# Fitting a helical minibinder to a cupin domain

An asparagine sits in a surface loop of our target, where side chains from two binder helices close around it. The target is an (S)-ureidoglycine aminohydrolase cupin domain-containing protein from Streptosporangiales, and the binder has 63 residues.

Target sequence: MTMTHLEDAVTTQLPASTPKSTSLSDQREATLPVWSAGTVETGVWECEPGVFTTARNGSHEICQILAGSATLTGEDGQVVRLVPGSIVVLPDGWKGSWRVHESLRKTYVIVHVSRDDADNVRLAAKRLP

Starting binder: MSAEELARRIIALARRLRREGELSYAEAKEAARLMWDIMSRPSERFSREAQDAVRFLSRKLER

This is the structural model for those sequences.
Amino acid sequence: MTMTHLEDAVTTQLPASTPKSTSLSDQREATLPVWSAGTVETGVWECEPGVFTTARNGSHEICQILAGSATLTGEDGQVVRLVPGSIVVLPDGWKGSWRVHESLRKTYVIVHVSRDDADNVRLAAKRLP
Amino acid sequence: MSAEELARRIIALARRLRREGELSYAEAKEAARLMWDIMSRPSERFSREAQDAVRFLSRKLER
Repeated sequence: MTMTHLEDAVTTQLPASTPKSTSLSDQREATLPVWSAGTVETGVWECEPGVFTTARNGSHEICQILAGSATLTGEDGQVVRLVPGSIVVLPDGWKGSWRVHESLRKTYVIVHVSRDDADNVRLAAKRLP
Repeated sequence: MSAEELARRIIALARRLRREGELSYAEAKEAARLMWDIMSRPSERFSREAQDAVRFLSRKLER
């Protein structure tokens, strides 16, 4: 097994940006995958100012903000401001919006929830409708 | 849009992505909207295939 090292996530150049399909304002995004194994992936991501939605299904996401700023609004009404240094965790099933005020750069860690684990819990319940 | 139509369309998009390796921007936007709509209906019973399609597309669209 070999260590994976990205010396500076703050300043590393990302691949060419692409249109963000969840954007409500034609934002572009860029992603640099850094490492993945099993149910875990991590990388660096950047997105233009604007508004986009997130609807997590089958994974948790842990974000560390490196640059820029955004306001997150969850469907539960919670509102938080993200700035460099912020950590936010979006659990499986989370829905909300991101209002990006200044080009937002983050690291992300995505942890996928196995369907087999969900199915096993359901089967163990036996009388679950 | 009915739950049946939502399921049919999301399954079709997931199958296309599996087959072709990518979606057009318009198709990806449609997928994002359908995922949002499906996830906004927790009381509806969606088939296993539709649920699997949402999970698959979420993996490709959400970072």

That asparagine is target Asn57, contacted by binder Met39, Val54 and Ser58. Elsewhere, the binder's second helix lies against target Pro19, Ser21, Thr22 and Lys95, while its third reaches target His112 and Arg115.

All structures and binding outcomes here are computed, and none has been measured. Each mutant is built on the current lead, the best design so far, and compared with it. Mutations always refer to the binder.

## 1. p.Asp52Ala

The predicted effect of p.Asp52Ala is weaker binding. Asp52, in the third helix, forms a salt bridge with target Arg115, which alanine cannot do. The mutant has no reliably modelled position on the target, so blaming the lost charge pair is an inference. The starting design remains the current lead.

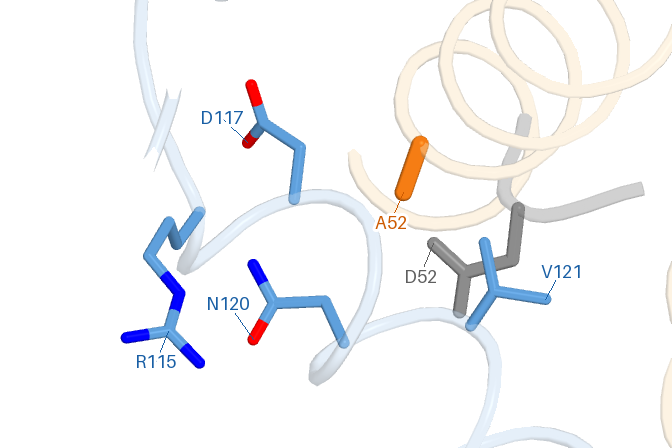
Binder p.Asp52Ala near target Arg115 and Asp117, with the old side chain gray, the new one orange and target residues blue. In every panel, a dashed line is a polar contact in that particular model; the text goes by what most predictions agree on, which may be fewer bonds.

## 2. p.Leu61Gln

The p.Leu61Gln mutant's predicted engagement with the target fades. Leu61, in the binder's tail loop, only grazes target Ser21. Glutamine offers a polar amide instead, but the complex becomes too uncertain to interpret. So faint an original contact does not explain the decline, and leucine stays.

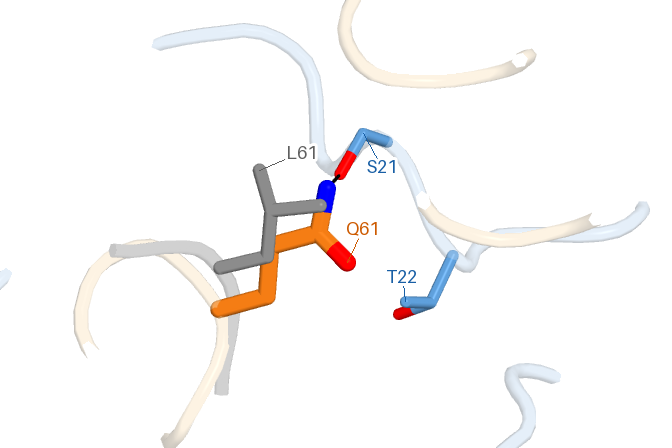
Binder p.Leu61Gln beside target Ser21 and Thr22.

## 3. p.Arg55Asn

The short version for p.Arg55Asn: much worse predicted binding. From the third helix, Arg55 hydrogen-bonds to the backbone of target Val113 and lies against target Arg115, despite their shared charge. No dependable pose emerges with asparagine, which is probably too short for either contact. Removing a repulsion need not help when the same side chain does other work, and Arg55 is retained.

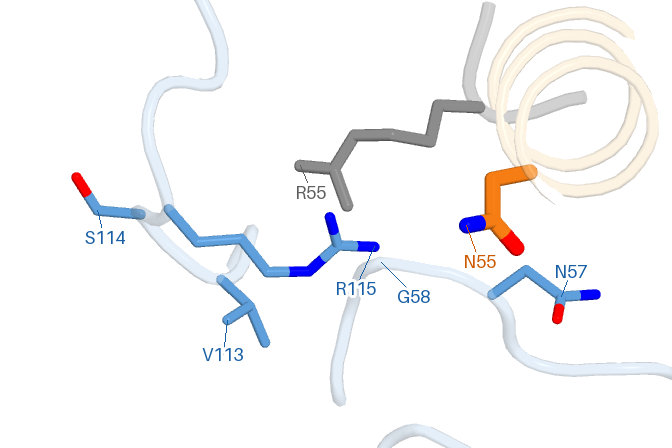
Binder p.Arg55Asn with target Asn57, Val113 and Arg115.

## 4. p.Ala28Lys

With p.Ala28Lys, the expected effect is that binding gets stronger. Ala28, in the second helix, scarcely reaches target Ser21, whereas lysine rests against it. Lysine's long hydrocarbon stem plausibly fills the gap.

Other contacts adjust too. Binder Gln51, Glu62 and Arg63 gain hydrogen bonds to target Arg115, Ser59 and Lys20, respectively, while binder Ala32 loosens from target Thr22 and Glu62 loses its bond to target Ala55. This mutant becomes the current lead.

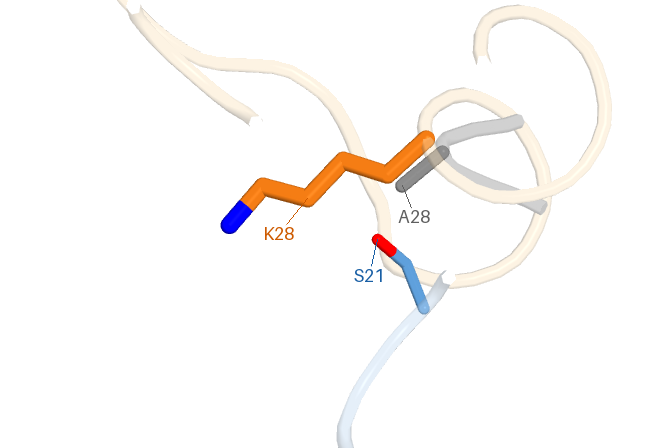
Binder p.Ala28Lys next to target Ser21.

## 5. p.Tyr25Phe and p.Phe56Ile

With p.Tyr25Phe and p.Phe56Ile, engagement is predicted to intensify. Tyr25, in the second helix, lies on target Pro19 and Ser21. Phenylalanine keeps both contacts and adds target Lys20, suggesting that this loop needs the ring more than the hydroxyl. Position 56, in the third helix, makes no lasting target contact with either side chain, but could influence the binder's own packing. We cannot divide the credit, and both mutations carry forward.

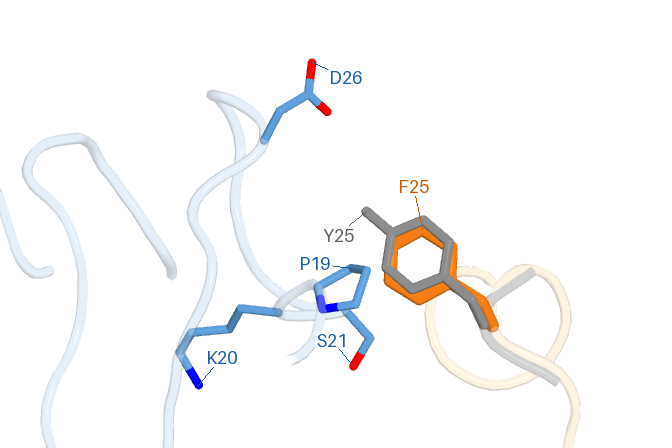
Binder p.Tyr25Phe with target Pro19, Lys20 and Ser21.

## 6. p.Arg59Leu

In brief, p.Arg59Leu is predicted to bind worse. Arg59, in the third helix, rests on target His112. Leucine keeps that contact and adds target Asp117 and Val121 as the binder shifts. Binder Arg55 gains a salt bridge to target Asp117, but binder Arg48 and Gln51 lose hold of target Arg115. The new contacts apparently do not repay those losses, so the current lead stands.

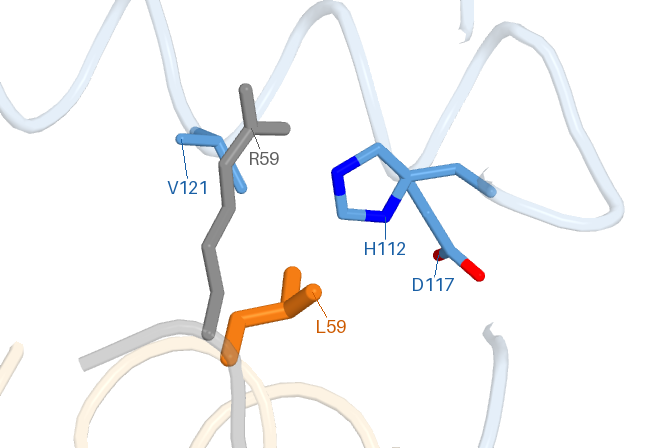
Binder p.Arg59Leu among target His112, Asp117 and Val121.

## 7. p.Arg48Lys, p.Asp52Glu and p.Arg55Gln

The computed effect of combining p.Arg48Lys, p.Asp52Glu and p.Arg55Gln is weaker binding. All three original residues face target Arg115 from the third helix. Lys48 and Glu52 preserve their charges yet hold no stable contact, and Gln55 merely brushes target Asn57, Gly58 and Arg115, without the bond to target Val113. Reach and geometry seem to matter alongside charge, though no single mutation can be blamed. None is kept.

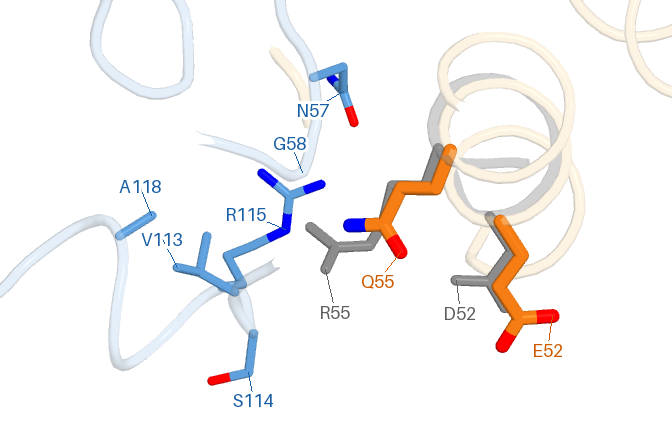
Binder p.Arg55Gln and p.Asp52Glu near target Asn57, Val113 and Arg115.

## 8. p.Arg59His

The p.Arg59His mutant's predicted engagement remains about steady. Histidine lies against target His112, as arginine does, and adds a hydrogen bond to it. Meanwhile, binder Glu62 escapes the like charge of target Glu41 but loses its salt bridge to target Arg56 and its hydrogen bond to target Ser59. Gains and losses may simply cancel, and the current lead keeps Arg59.

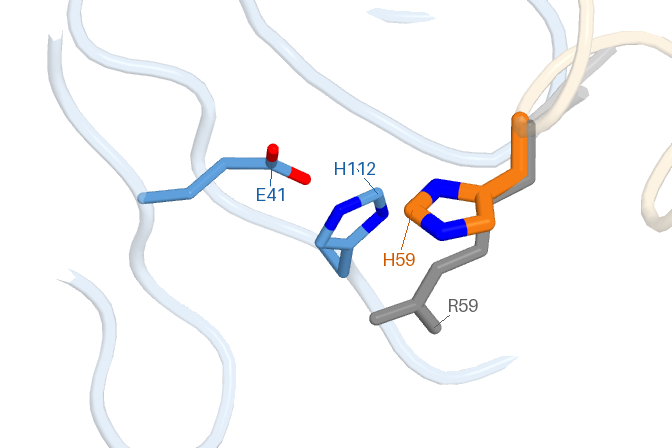
Binder p.Arg59His with target Glu41 and His112.

## 9. p.Phe25Ile, p.Lys29Arg and p.Arg55Ala

The short version for p.Phe25Ile, p.Lys29Arg and p.Arg55Ala: binding is expected to be far worse. The mutations remove the ring lying along target Pro19 to Ser21, enlarge the side chain on target Ser21, and cut away the arginine that reaches target Val113. The resulting complex cannot be modelled confidently. Mutant 3 makes position 55 a suspect, without clearing the other two. All three are dropped.

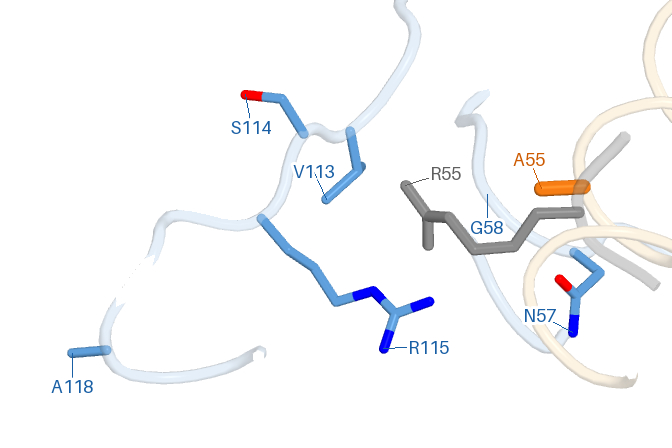
Binder p.Arg55Ala near target Asn57, Val113 and Arg115.

## 10. p.Ala32Leu, p.Glu44Met and p.Arg48His

Together, p.Ala32Leu, p.Glu44Met and p.Arg48His are predicted to make binding much weaker. In the current lead, Ala32 in the second helix skims target Thr22, Glu44 in a loop skims target Lys126, and Arg48 lies on target Arg115. The mutant adds bulk at the first site and removes full charges at the others. Without a trustworthy pose, this result cannot separate those effects, and the current lead is unchanged.

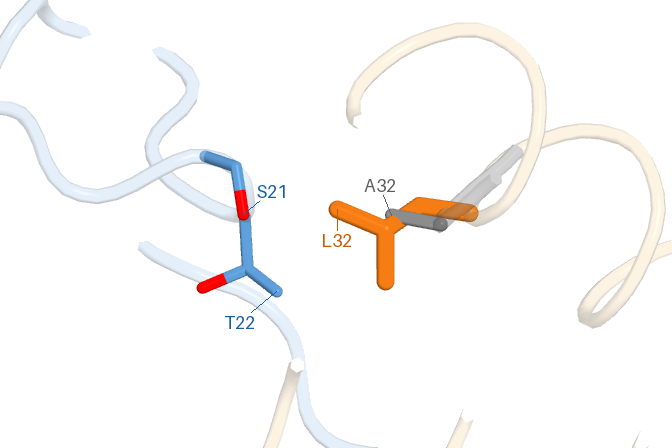
Binder p.Ala32Leu beside target Ser21 and Thr22.

## 11. p.Ala32Leu

With p.Ala32Leu alone, predicted engagement fades sharply. Again there is no convincing pose, so this mutation could by itself account for the previous result. Alanine's light touch on target Thr22 need not mean there is room to grow: leucine probably crowds the target loop or the binder's own helices. Ala32 stays.

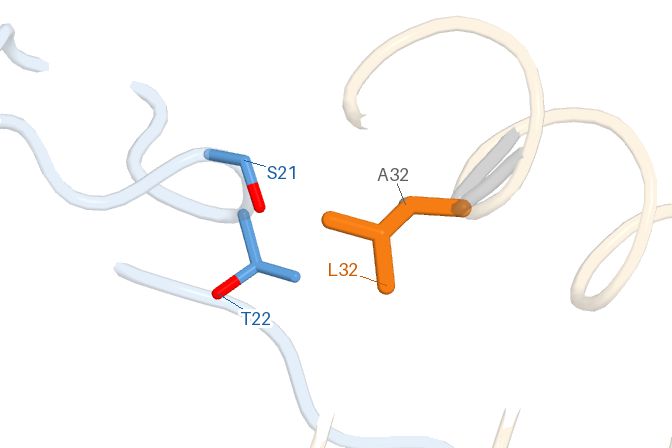
Binder p.Ala32Leu laid onto the current lead's pose, with target Ser21 and Thr22.

## 12. p.Arg48Glu and p.Arg55Glu

For p.Arg48Glu with p.Arg55Glu, the prediction is far worse binding. Both arginines sit close to target Arg115, so reversing their charges looks attractive on paper, yet the mutant finds no credible placement. Glutamate cannot donate Arg55's hydrogen bond to the target backbone, and nearby target Asp117 and Asp119 might repel it. Both arginines remain.

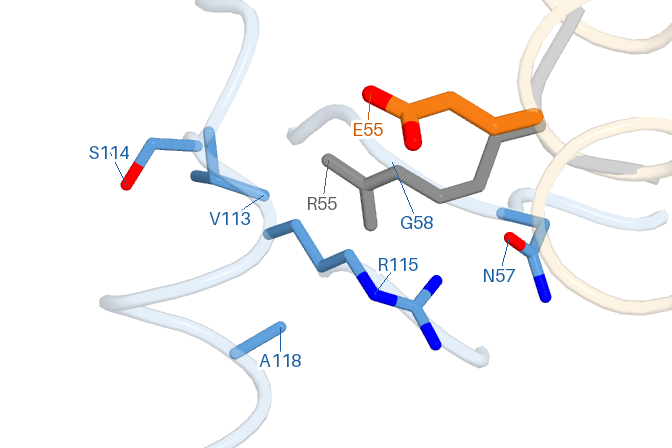
Binder p.Arg55Glu laid onto the current lead's pose, near target Val113 and Arg115.

## 13. p.Lys29Leu, p.Ser58Gly and p.Arg59Gln

The expected effect of p.Lys29Leu, p.Ser58Gly and p.Arg59Gln is much weaker binding. Lys29 normally contacts target Ser21, Ser58 hydrogen-bonds to the backbone of target Asn57, and Arg59 rests on target His112. Glycine removes a hydroxyl and tends to loosen helices, but with three changes and an unresolved pose, the cause remains open. The set is discarded.

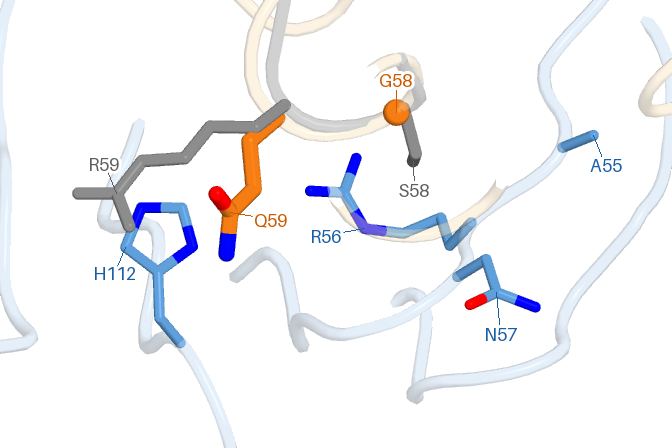
Binder p.Ser58Gly and p.Arg59Gln laid onto the current lead's pose, near target Asn57 and His112.

## 14. p.Met35Arg

The p.Met35Arg mutant's modelled engagement with the target intensifies. Met35, in the second helix, hardly touches target Ala55. Arginine settles against it and hydrogen-bonds to its backbone, and binder Trp36 now contacts it too. An exposed backbone carbonyl suits a long hydrogen-bond donor, which may explain the gain even though binder Ser58 and Glu62 lose their bonds to target Asn57 and Ser59. This is the new current lead.

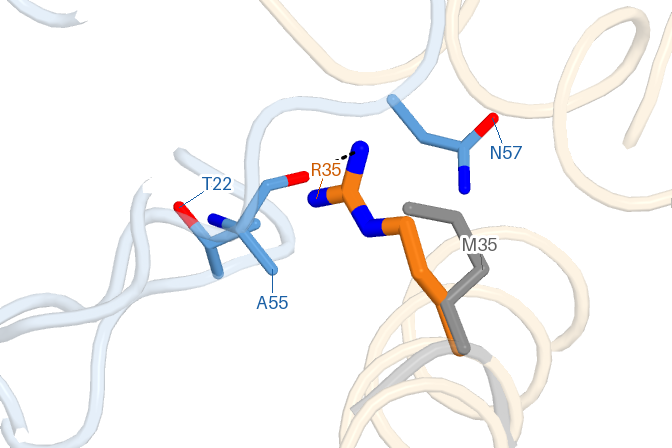
Binder p.Met35Arg with target Thr22, Ala55 and Asn57.

## 15. p.Asp52Ser and p.Val54Ile

The short version for p.Asp52Ser with p.Val54Ile: much worse predicted binding. Ile54 sits on target Asn57 just as valine does, but Ser52 gives up the salt bridge to target Arg115. Binder Arg55 also loses its bond to target Val113. The missing aspartate is a reasonable suspect given mutant 1, although isoleucine's extra bulk may contribute. Neither mutation is adopted.

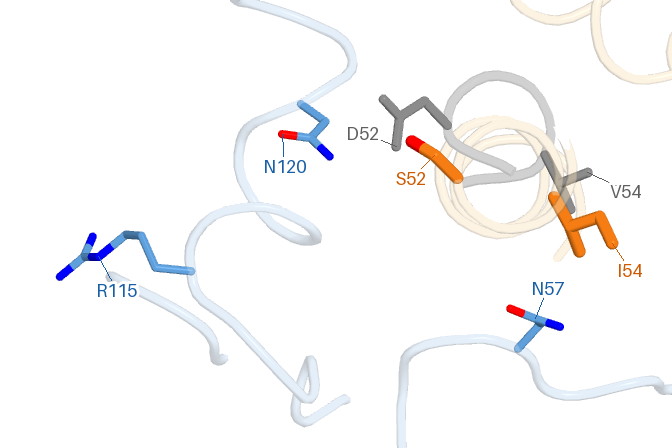
Binder p.Val54Ile and p.Asp52Ser near target Asn57 and Arg115.

## 16. p.Arg16Lys, p.Lys60Leu and p.Leu61Gln

The predicted effect of p.Arg16Lys, p.Lys60Leu and p.Leu61Gln is stronger binding. Position 16, in the first helix, stays off the interface. Leu60 just reaches target Ala124, where lysine had no lasting contact. Gln61 replaces leucine's glancing contacts with a hydrogen bond to target Ser21 and packing against target Thr22.

The binder also shifts: its Arg55 forms a salt bridge with target Asp117 and its Ala32 settles back onto target Thr22, while its Arg35 and Trp36 lose packing against target Ala55. Since p.Leu61Gln alone fares worse in the starting design, its value appears to depend on the surrounding sequence. All three mutations enter the current lead.

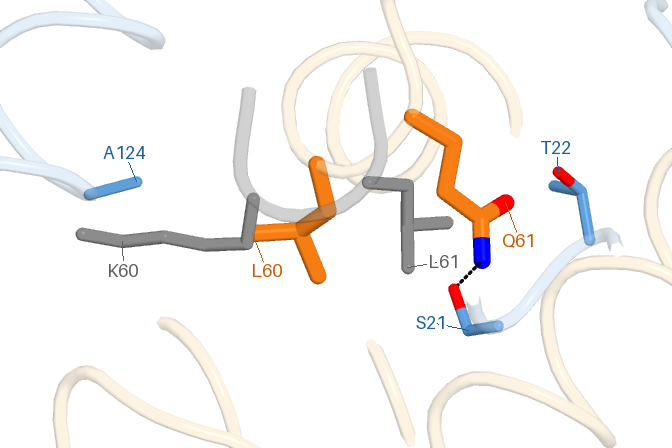
Binder p.Leu61Gln and p.Lys60Leu with target Ser21, Thr22 and Ala124.

## 17. p.Lys29Asn, p.Arg55Asn and p.Leu60Phe

With p.Lys29Asn, p.Arg55Asn and p.Leu60Phe, predicted engagement falls steeply. The mutations shorten the side chain on target Ser21, remove the charge paired with target Asp117, and put a large ring near target Ala124. No reliable complex results. Losing Arg55 may be sufficient, as in mutant 3, and the current lead holds.

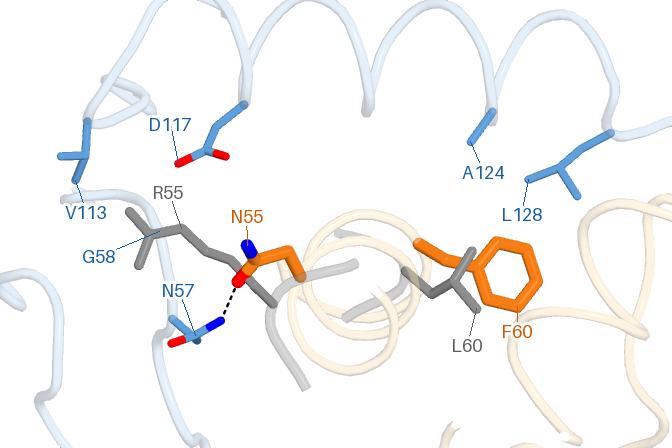
Binder p.Arg55Asn and p.Leu60Phe near target Asn57, Asp117 and Ala124.

## What the target asks of a binder

The best design overall is mutant 16, with a confidently modelled interface and predicted binding far better than the start. It carries p.Arg16Lys, p.Tyr25Phe, p.Ala28Lys, p.Met35Arg, p.Phe56Ile, p.Lys60Leu and p.Leu61Gln.

Final binder: MSAEELARRIIALARKLRREGELSFAEKKEAARLRWDIMSRPSERFSREAQDAVRILSRLQER

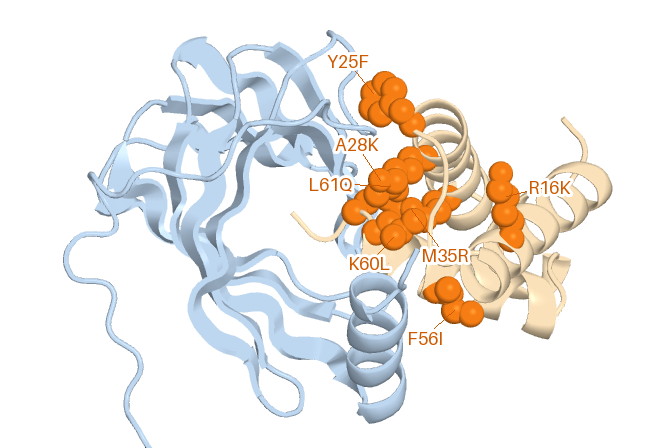
The final complex, with the target pale blue, the binder pale orange and side chains that differ from the start as orange spheres.

Along the target loop from Pro19 to Thr22, the predictions favor a binder with an aromatic ring at 25, lysines at 28 and 29, a small residue at 32 and, in this background, glutamine at 61.

Around target Ala55 and Asn57, they favor a long hydrogen-bond donor at binder position 35, with Met39, Val54 and Ser58 enclosing the asparagine. Binder Trp36 and Ser40 hold target Lys95, and binder Glu62 and Arg63 meet target Arg56 and Trp45, respectively, though these four were never varied.

Near target Asp117, the predictions favor arginine at binder positions 55 and 59, both of which end up in salt bridges with it. Histidine is tolerated at 59 in an earlier lead. Binder Asp52 is also worth keeping, since every mutant replacing it fares worse, although its bridge to target Arg115 is not among the final contacts.

The predictions argue against shortening Arg55, reversing the charges at 48 and 55 together, and placing leucine at 32 or 59.